The target was an SRPBCC family protein from Devosiaceae.

Target sequence: MPTLTITEHFEAPPALAFEALSDFPNAADIVTGIQKVEMLTDGPVGVGTRFRETRIMFGREASETMEVTAFDPPAGITLEAESHGTHYRSIYALSALDGGTSVAMTFEATPKTFMARLLSVVFSGMIKSMAKMMHTDLREAAQYAKQRAREQLQQAGGEG

Starting minibinder sequence: SRAVALLRMFRAILRHYGPPGMPVYSVARFAEEKVAITARARAFLRRLIRRWERGEYSNEEFHRRVSRVVERELRRAEREAA

Structure prediction before any mutation:
Amino acid sequence: MPTLTITEHFEAPPALAFEALSDFPNAADIVTGIQKVEMLTDGPVGVGTRFRETRIMFGREASETMEVTAFDPPAGITLEAESHGTHYRSIYALSALDGGTSVAMTFEATPKTFMARLLSVVFSGMIKSMAKMMHTDLREAAQYAKQRAREQLQQAGGEG
Amino acid sequence: SRAVALLRMFRAILRHYGPPGMPVYSVARFAEEKVAITARARAFLRRLIRRWERGEYSNEEFHRRVSRVVERELRRAEREAA
């Protein structure tokens, strides 16, 4: 099974980068590829949080139910889903670097059935398109985090 | 032959997963980009994909049309391999 990792530098401290990646209720306002997020659990975001994310995928709406399975502010988030006999994991790893944050997103897909293994062969032809979409999402989250960092500096200066 | 094996794989995926969305789309996209099917069938699949992306087909109709292309191409490939 292929593993896909992309990396983006966030011009923000790790806490704000983490906030941008974990603000699931507002994700549709942060990432243009996300049309809607419906929270399926109550309370603060953490391990066990579940939500349904709707995207435009190849011109059509597609929805996926996600669960937070690791939540370690400000260093890491893991999301997991299951669809069509395949188990998916998305792992965000954040580390402080050069006055900002290096964010690596790793996407793993593990087919659990013979038919899912066949499907994964067919799906491999779309990996580059998925990588581009993931990179665009991550850049948009980075811009959101950057704007939040600028706002905090202004608030700190004004609060004196 | 490689063409027969590939088309049988496409048929198996289409029969197993049924009409909703991404498995059918993935087969259509993969098949459209491969030389295992005829140029006429690839062009037809390209048109089906674009129309589906524009919302002109239900998932059930798209599945049916993609399956028909795969079945026809498989029958052709099996005859040529015999």

All structures and effects on binding described here were computed, and none was measured.

The first mutant carried E53H, and its predicted binding was about the same as that of the starting design. In binder helix 3, E53 had rested against target F58. Histidine kept that contact and added a hydrogen bond to the F58 backbone, with no evident benefit. The starting sequence remained the working design.

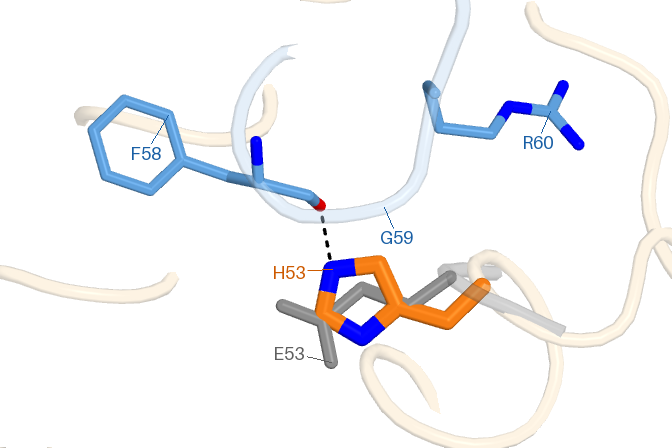
E53H beside target F58, G59 and R60, with the old side chain in gray, the new one in orange and target residues in blue. In every panel, a dashed line is a polar contact in that particular model; the text follows the consensus of the predictions, so the two can differ.

The predicted outcome of A12D+F30L for engagement of the target was a large loss. A12, in helix 1, had only grazed target M115, while F30, in helix 2, had packed against target V122. The mutant could not be placed on the target with confidence and was set aside. A charge near methionine or a smaller side chain against valine could each have disturbed a nonpolar surface, but their effects were not separated.

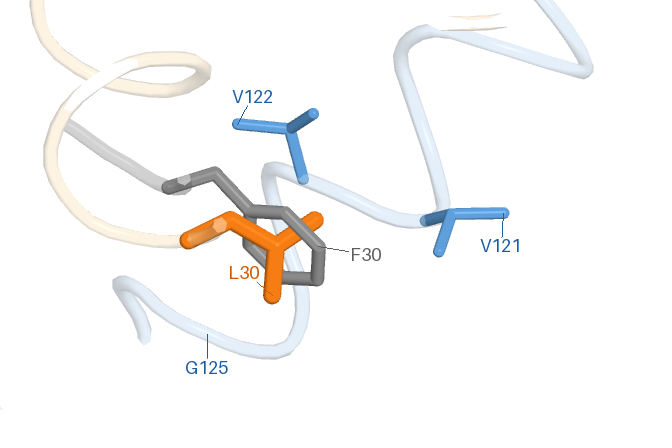
F30L with target V121, V122 and G125.

When Y25F+S26A+F30I was introduced, the computed verdict was impaired binding. Along helix 2, Y25 had lain against target F58 and M126, S26 had brushed target V122, F123 and M126, and F30 had covered V122. No reliable bound arrangement emerged for the mutant, so the loss could not be assigned to either missing hydroxyl or to the missing ring at position 30. The working design was retained.

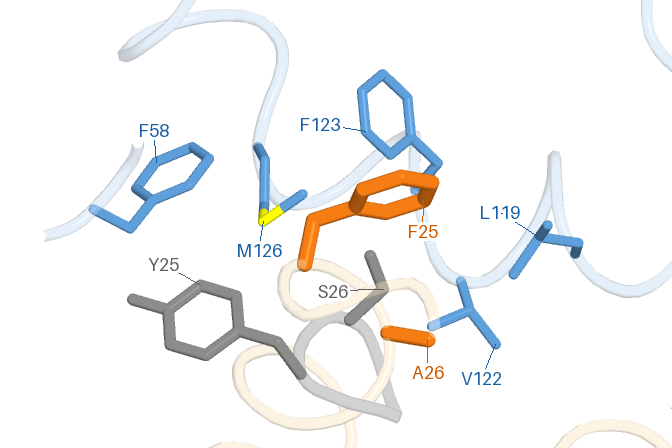
Y25F+S26A, laid onto the earlier design's pose, with target F58, L119, V122, F123 and M126.

Incorporating Y17L sharply reduced predicted affinity. From helix 1, Y17 had formed hydrogen bonds to the backbone of target H84 and A116 while packing against H84, M115 and L119. Leucine has neither the hydroxyl nor the reach of the ring, which probably explained why its binding mode was uncertain. Tyrosine was kept.

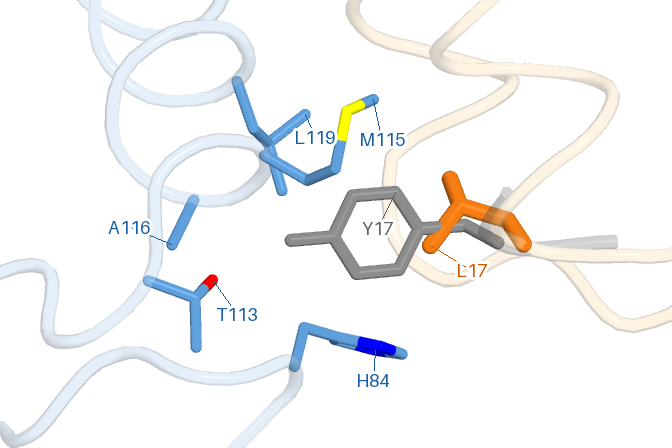
Y17L, superimposed on the earlier design's pose, with target H84, M115, A116 and L119.

Predicted affinity for the target after P20D was greatly improved. P20, in a binder loop, had scarcely reached target H84, whereas aspartate both packed against it and formed a hydrogen bond with it. A carboxylate is a good acceptor for a histidine N–H, and this pairing plausibly accounted for the gain, although replacing proline may also have relaxed the loop. This mutant became the working design.

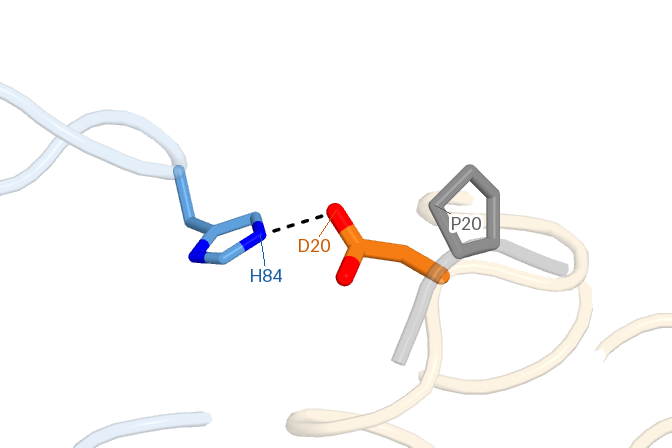
P20D with target H84.

For Y17F+N59W, binding was predicted to be weaker than in the working design. F17 still packed against target H84, M115 and L119 but lacked the hydrogen bond to the H84 backbone. In helix 4, N59 had hydrogen-bonded to target R60, while W59 found no stable partner. New packing of binder M22 on target F123 and binder V27 on target V122 did not compensate. Either lost bond could have mattered, and neither change was kept.

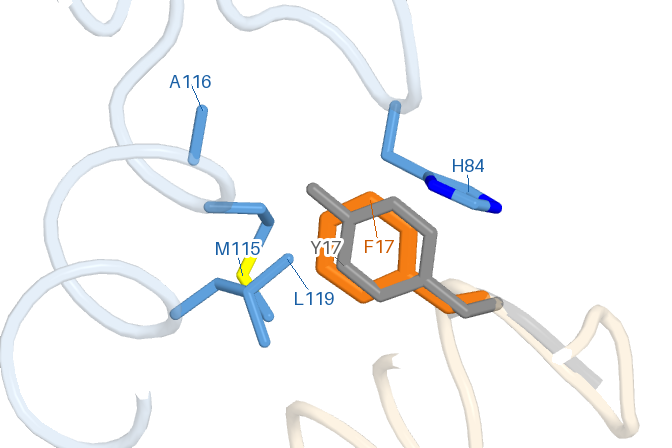
Y17F with target H84, M115, A116 and L119.

The modelled outcome of E53M was essentially no difference in engagement. In the working design at this stage, E53 only skimmed target F58, G59 and R60. Methionine packed against the F58 ring, a chemically reasonable contact that apparently added little, and the change was not adopted.

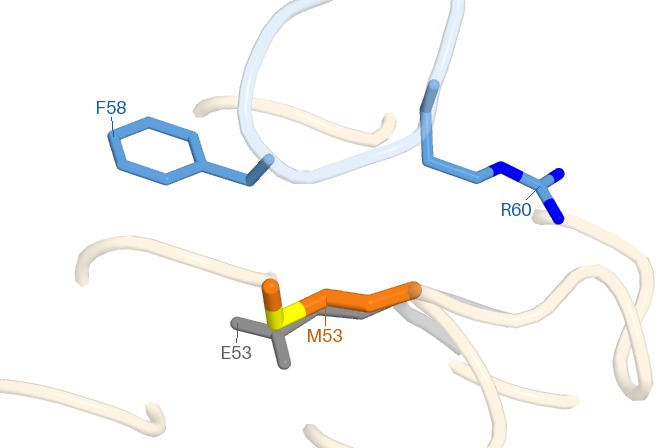
E53M with target F58 and R60.

With E53R introduced, the computed verdict was that binding stayed about level. Where glutamate had made only glancing contact, arginine packed on target F58 and hydrogen-bonded to its backbone. Tolerance of this reversal near target R60 suggested that charge at position 53 was of little importance. Glutamate stayed in the working design.

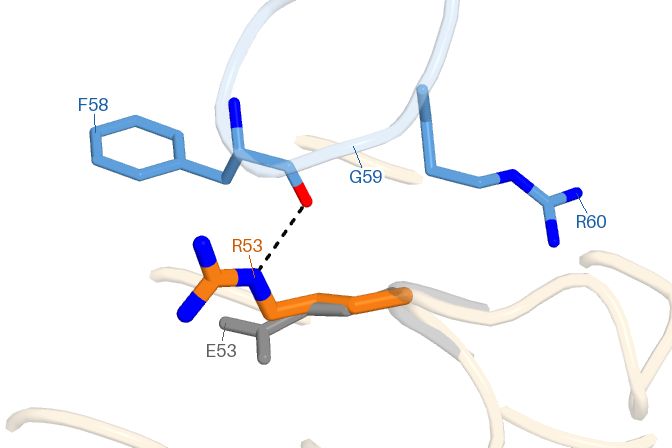
E53R with target F58, G59 and R60.

Incorporating R29E lowered expected affinity by a wide margin. R29, in helix 2, had made only marginal contact with target F58, yet the mutant yielded no dependable model of the complex. That contact did not explain so large an effect, though longer-range electrostatics or interactions within the binder might have contributed. Arginine was retained.

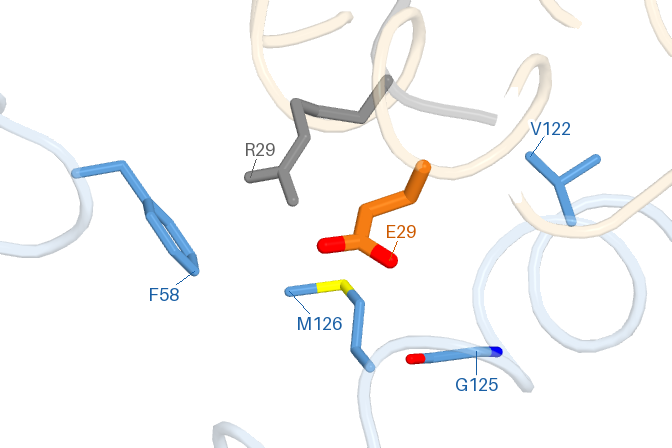
R29E with target F58, V122, G125 and M126.

After S26A+Y57V, predicted affinity for the target was improved. A26 packed against target V122 and F123, as S26 had in the working design. In a binder loop, V57 preserved the hydrogen bond from its own backbone to target R60. The contacts thus offered no clear explanation. Alanine favors helices and may have suited these nonpolar neighbors better than serine, but its effect was not isolated. Both changes joined P20D in the working design.

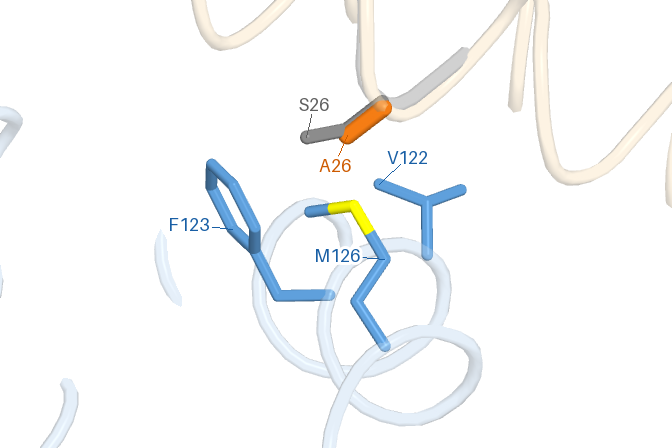
S26A with target V122, F123 and M126.

For A26L+V57P, modelled binding was weakened relative to the working design. Leucine kept the contact with target F123 but exchanged V122 for M126, while P57 maintained the backbone hydrogen bond to target R60. Elsewhere, binder I13 lost its packing on target V122, and binder Y25 lost its packing on target M126. The larger residue at position 26 may have pushed the surfaces apart, or proline may have strained the loop. The pair was discarded.

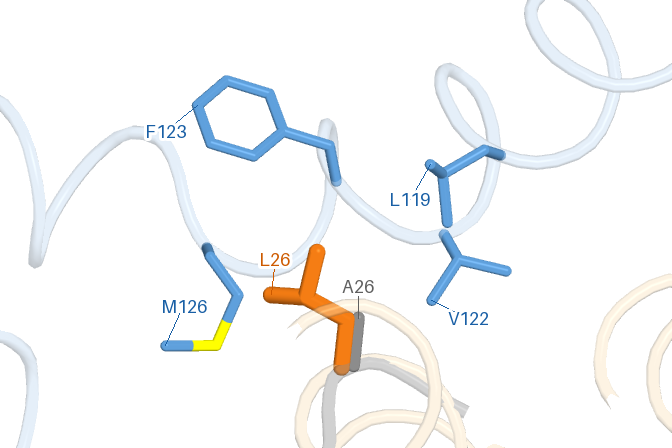
A26L with target L119, V122, F123 and M126.

The outcome of P23V for predicted engagement was roughly neutral. P23, early in helix 2, had contacted target H84 and L119. Valine retained only L119, and binder D20 also ceased to pack against target H84. These losses were apparently minor or offset, and the working design stayed as it was.

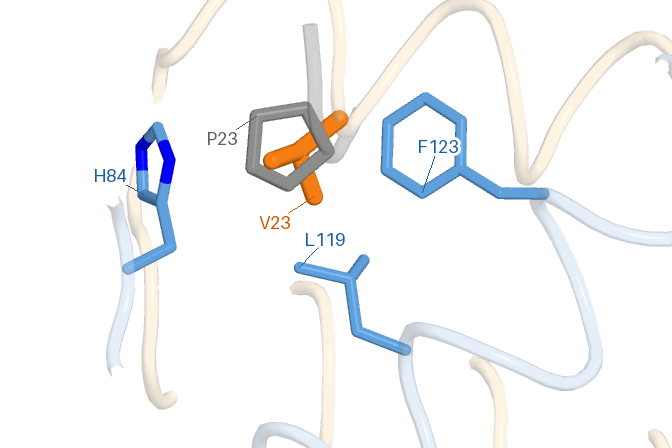
P23V with target H84, L119 and F123.

When M9I+H16W+A26M was introduced, the prediction was impaired binding. In helix 1, I9 kept target L118 but lost the contact that M9 had made with V121, and W16 lay against target M115 as histidine had. M26 reached target L119 and M126 in addition to V122 and F123. Binder K34 gained contact with target G125, while binder P23 parted from target L119. As with leucine, bulk at position 26 may have displaced its neighbors, although the helix 1 changes could equally have been responsible. None was carried forward.

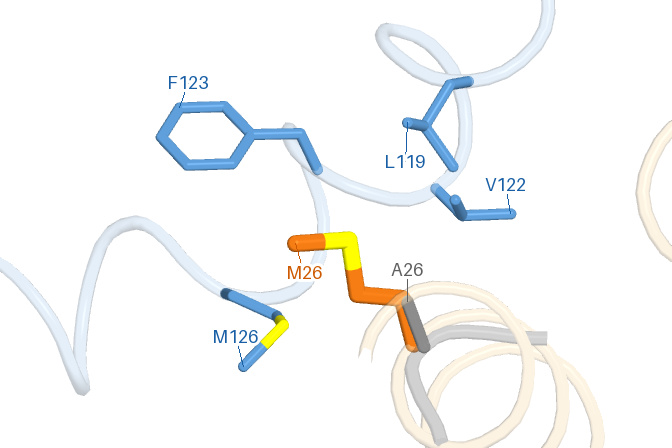
A26M with target L119, V122, F123 and M126.

Incorporating E53M, this time on the P20D+S26A+Y57V background, did not appreciably alter predicted affinity. Both glutamate and methionine packed against target F58, and binder M22 picked up a contact with target M57. Making position 53 nonpolar again seemed to offer no advantage, and the change was left out.

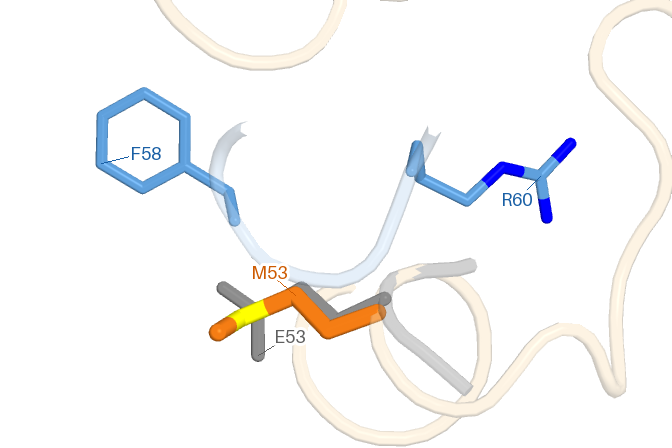
E53M beside target F58 and R60.

Computed affinity for the target after F10V+P23V+E53Q was improved. In helix 1, F10 had packed on target V122, which V10 hardly reached. V23 contacted target H84 and L119, as proline had, and Q53 traded packing on target F58 for a hydrogen bond to its backbone. Binder M22 moved from target F58 to M57, R60 and A62. Binder A26 lost its contact with target V122, and binder V57 lost its backbone bond to target R60. Because P23V alone and the other substitutions at position 53 had been neutral, the gain may have arisen from the combination, perhaps through the repositioning of M22, but neither F10V nor E53Q was examined alone. All three changes were kept.

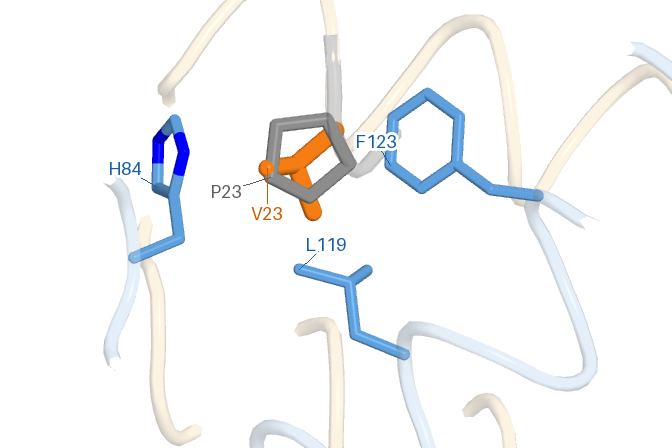
P23V beside target H84, L119 and F123.

The best design overall carried F10V+P20D+P23V+S26A+E53Q+Y57V. It was predicted to bind far better than the starting design, and its interface was modelled with confidence.

Final sequence: SRAVALLRMVRAILRHYGPDGMVVYAVARFAEEKVAITARARAFLRRLIRRWQRGEVSNEEFHRRVSRVVERELRRAEREAA

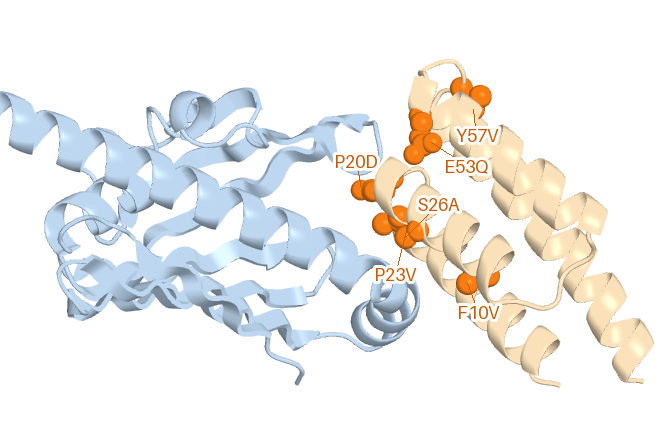
The whole final complex, with the target in pale blue, the binder in pale orange and the side chains that differ from the start as orange spheres.

Taken together, the predictions favored a nonpolar binder face against the target's helical residues from M115 to M126. Binder M9 and I13 covered target L118, L119, V121 and V122 between them, and binder H16 met target M115. From helix 2, V23, Y25, A26 and F30 extended this surface across target H84, F58, F123 and M126. Aromatic residues were retained at positions 25 and 30, and a small side chain at position 26. Mutants with leucine or methionine at 26, aliphatic replacements for F30 or aspartate at 12 fared worse, although always in the company of other changes.

Around target H84, the predictions favored specific polar partners: tyrosine at binder position 17, whose ring packed while its hydroxyl reached the target backbone, and aspartate at position 20. Along the target segment from M57 to A62, the best design used the flexible nonpolar side chain of M22, together with packing and a backbone hydrogen bond from W52 to target R60. Binder position 53 accepted charged, polar and nonpolar residues, and an added contact there did not by itself raise predicted affinity. The clearest changes to avoid, each severely damaging to modelled binding on its own, were leucine in place of binder Y17 and glutamate in place of binder R29.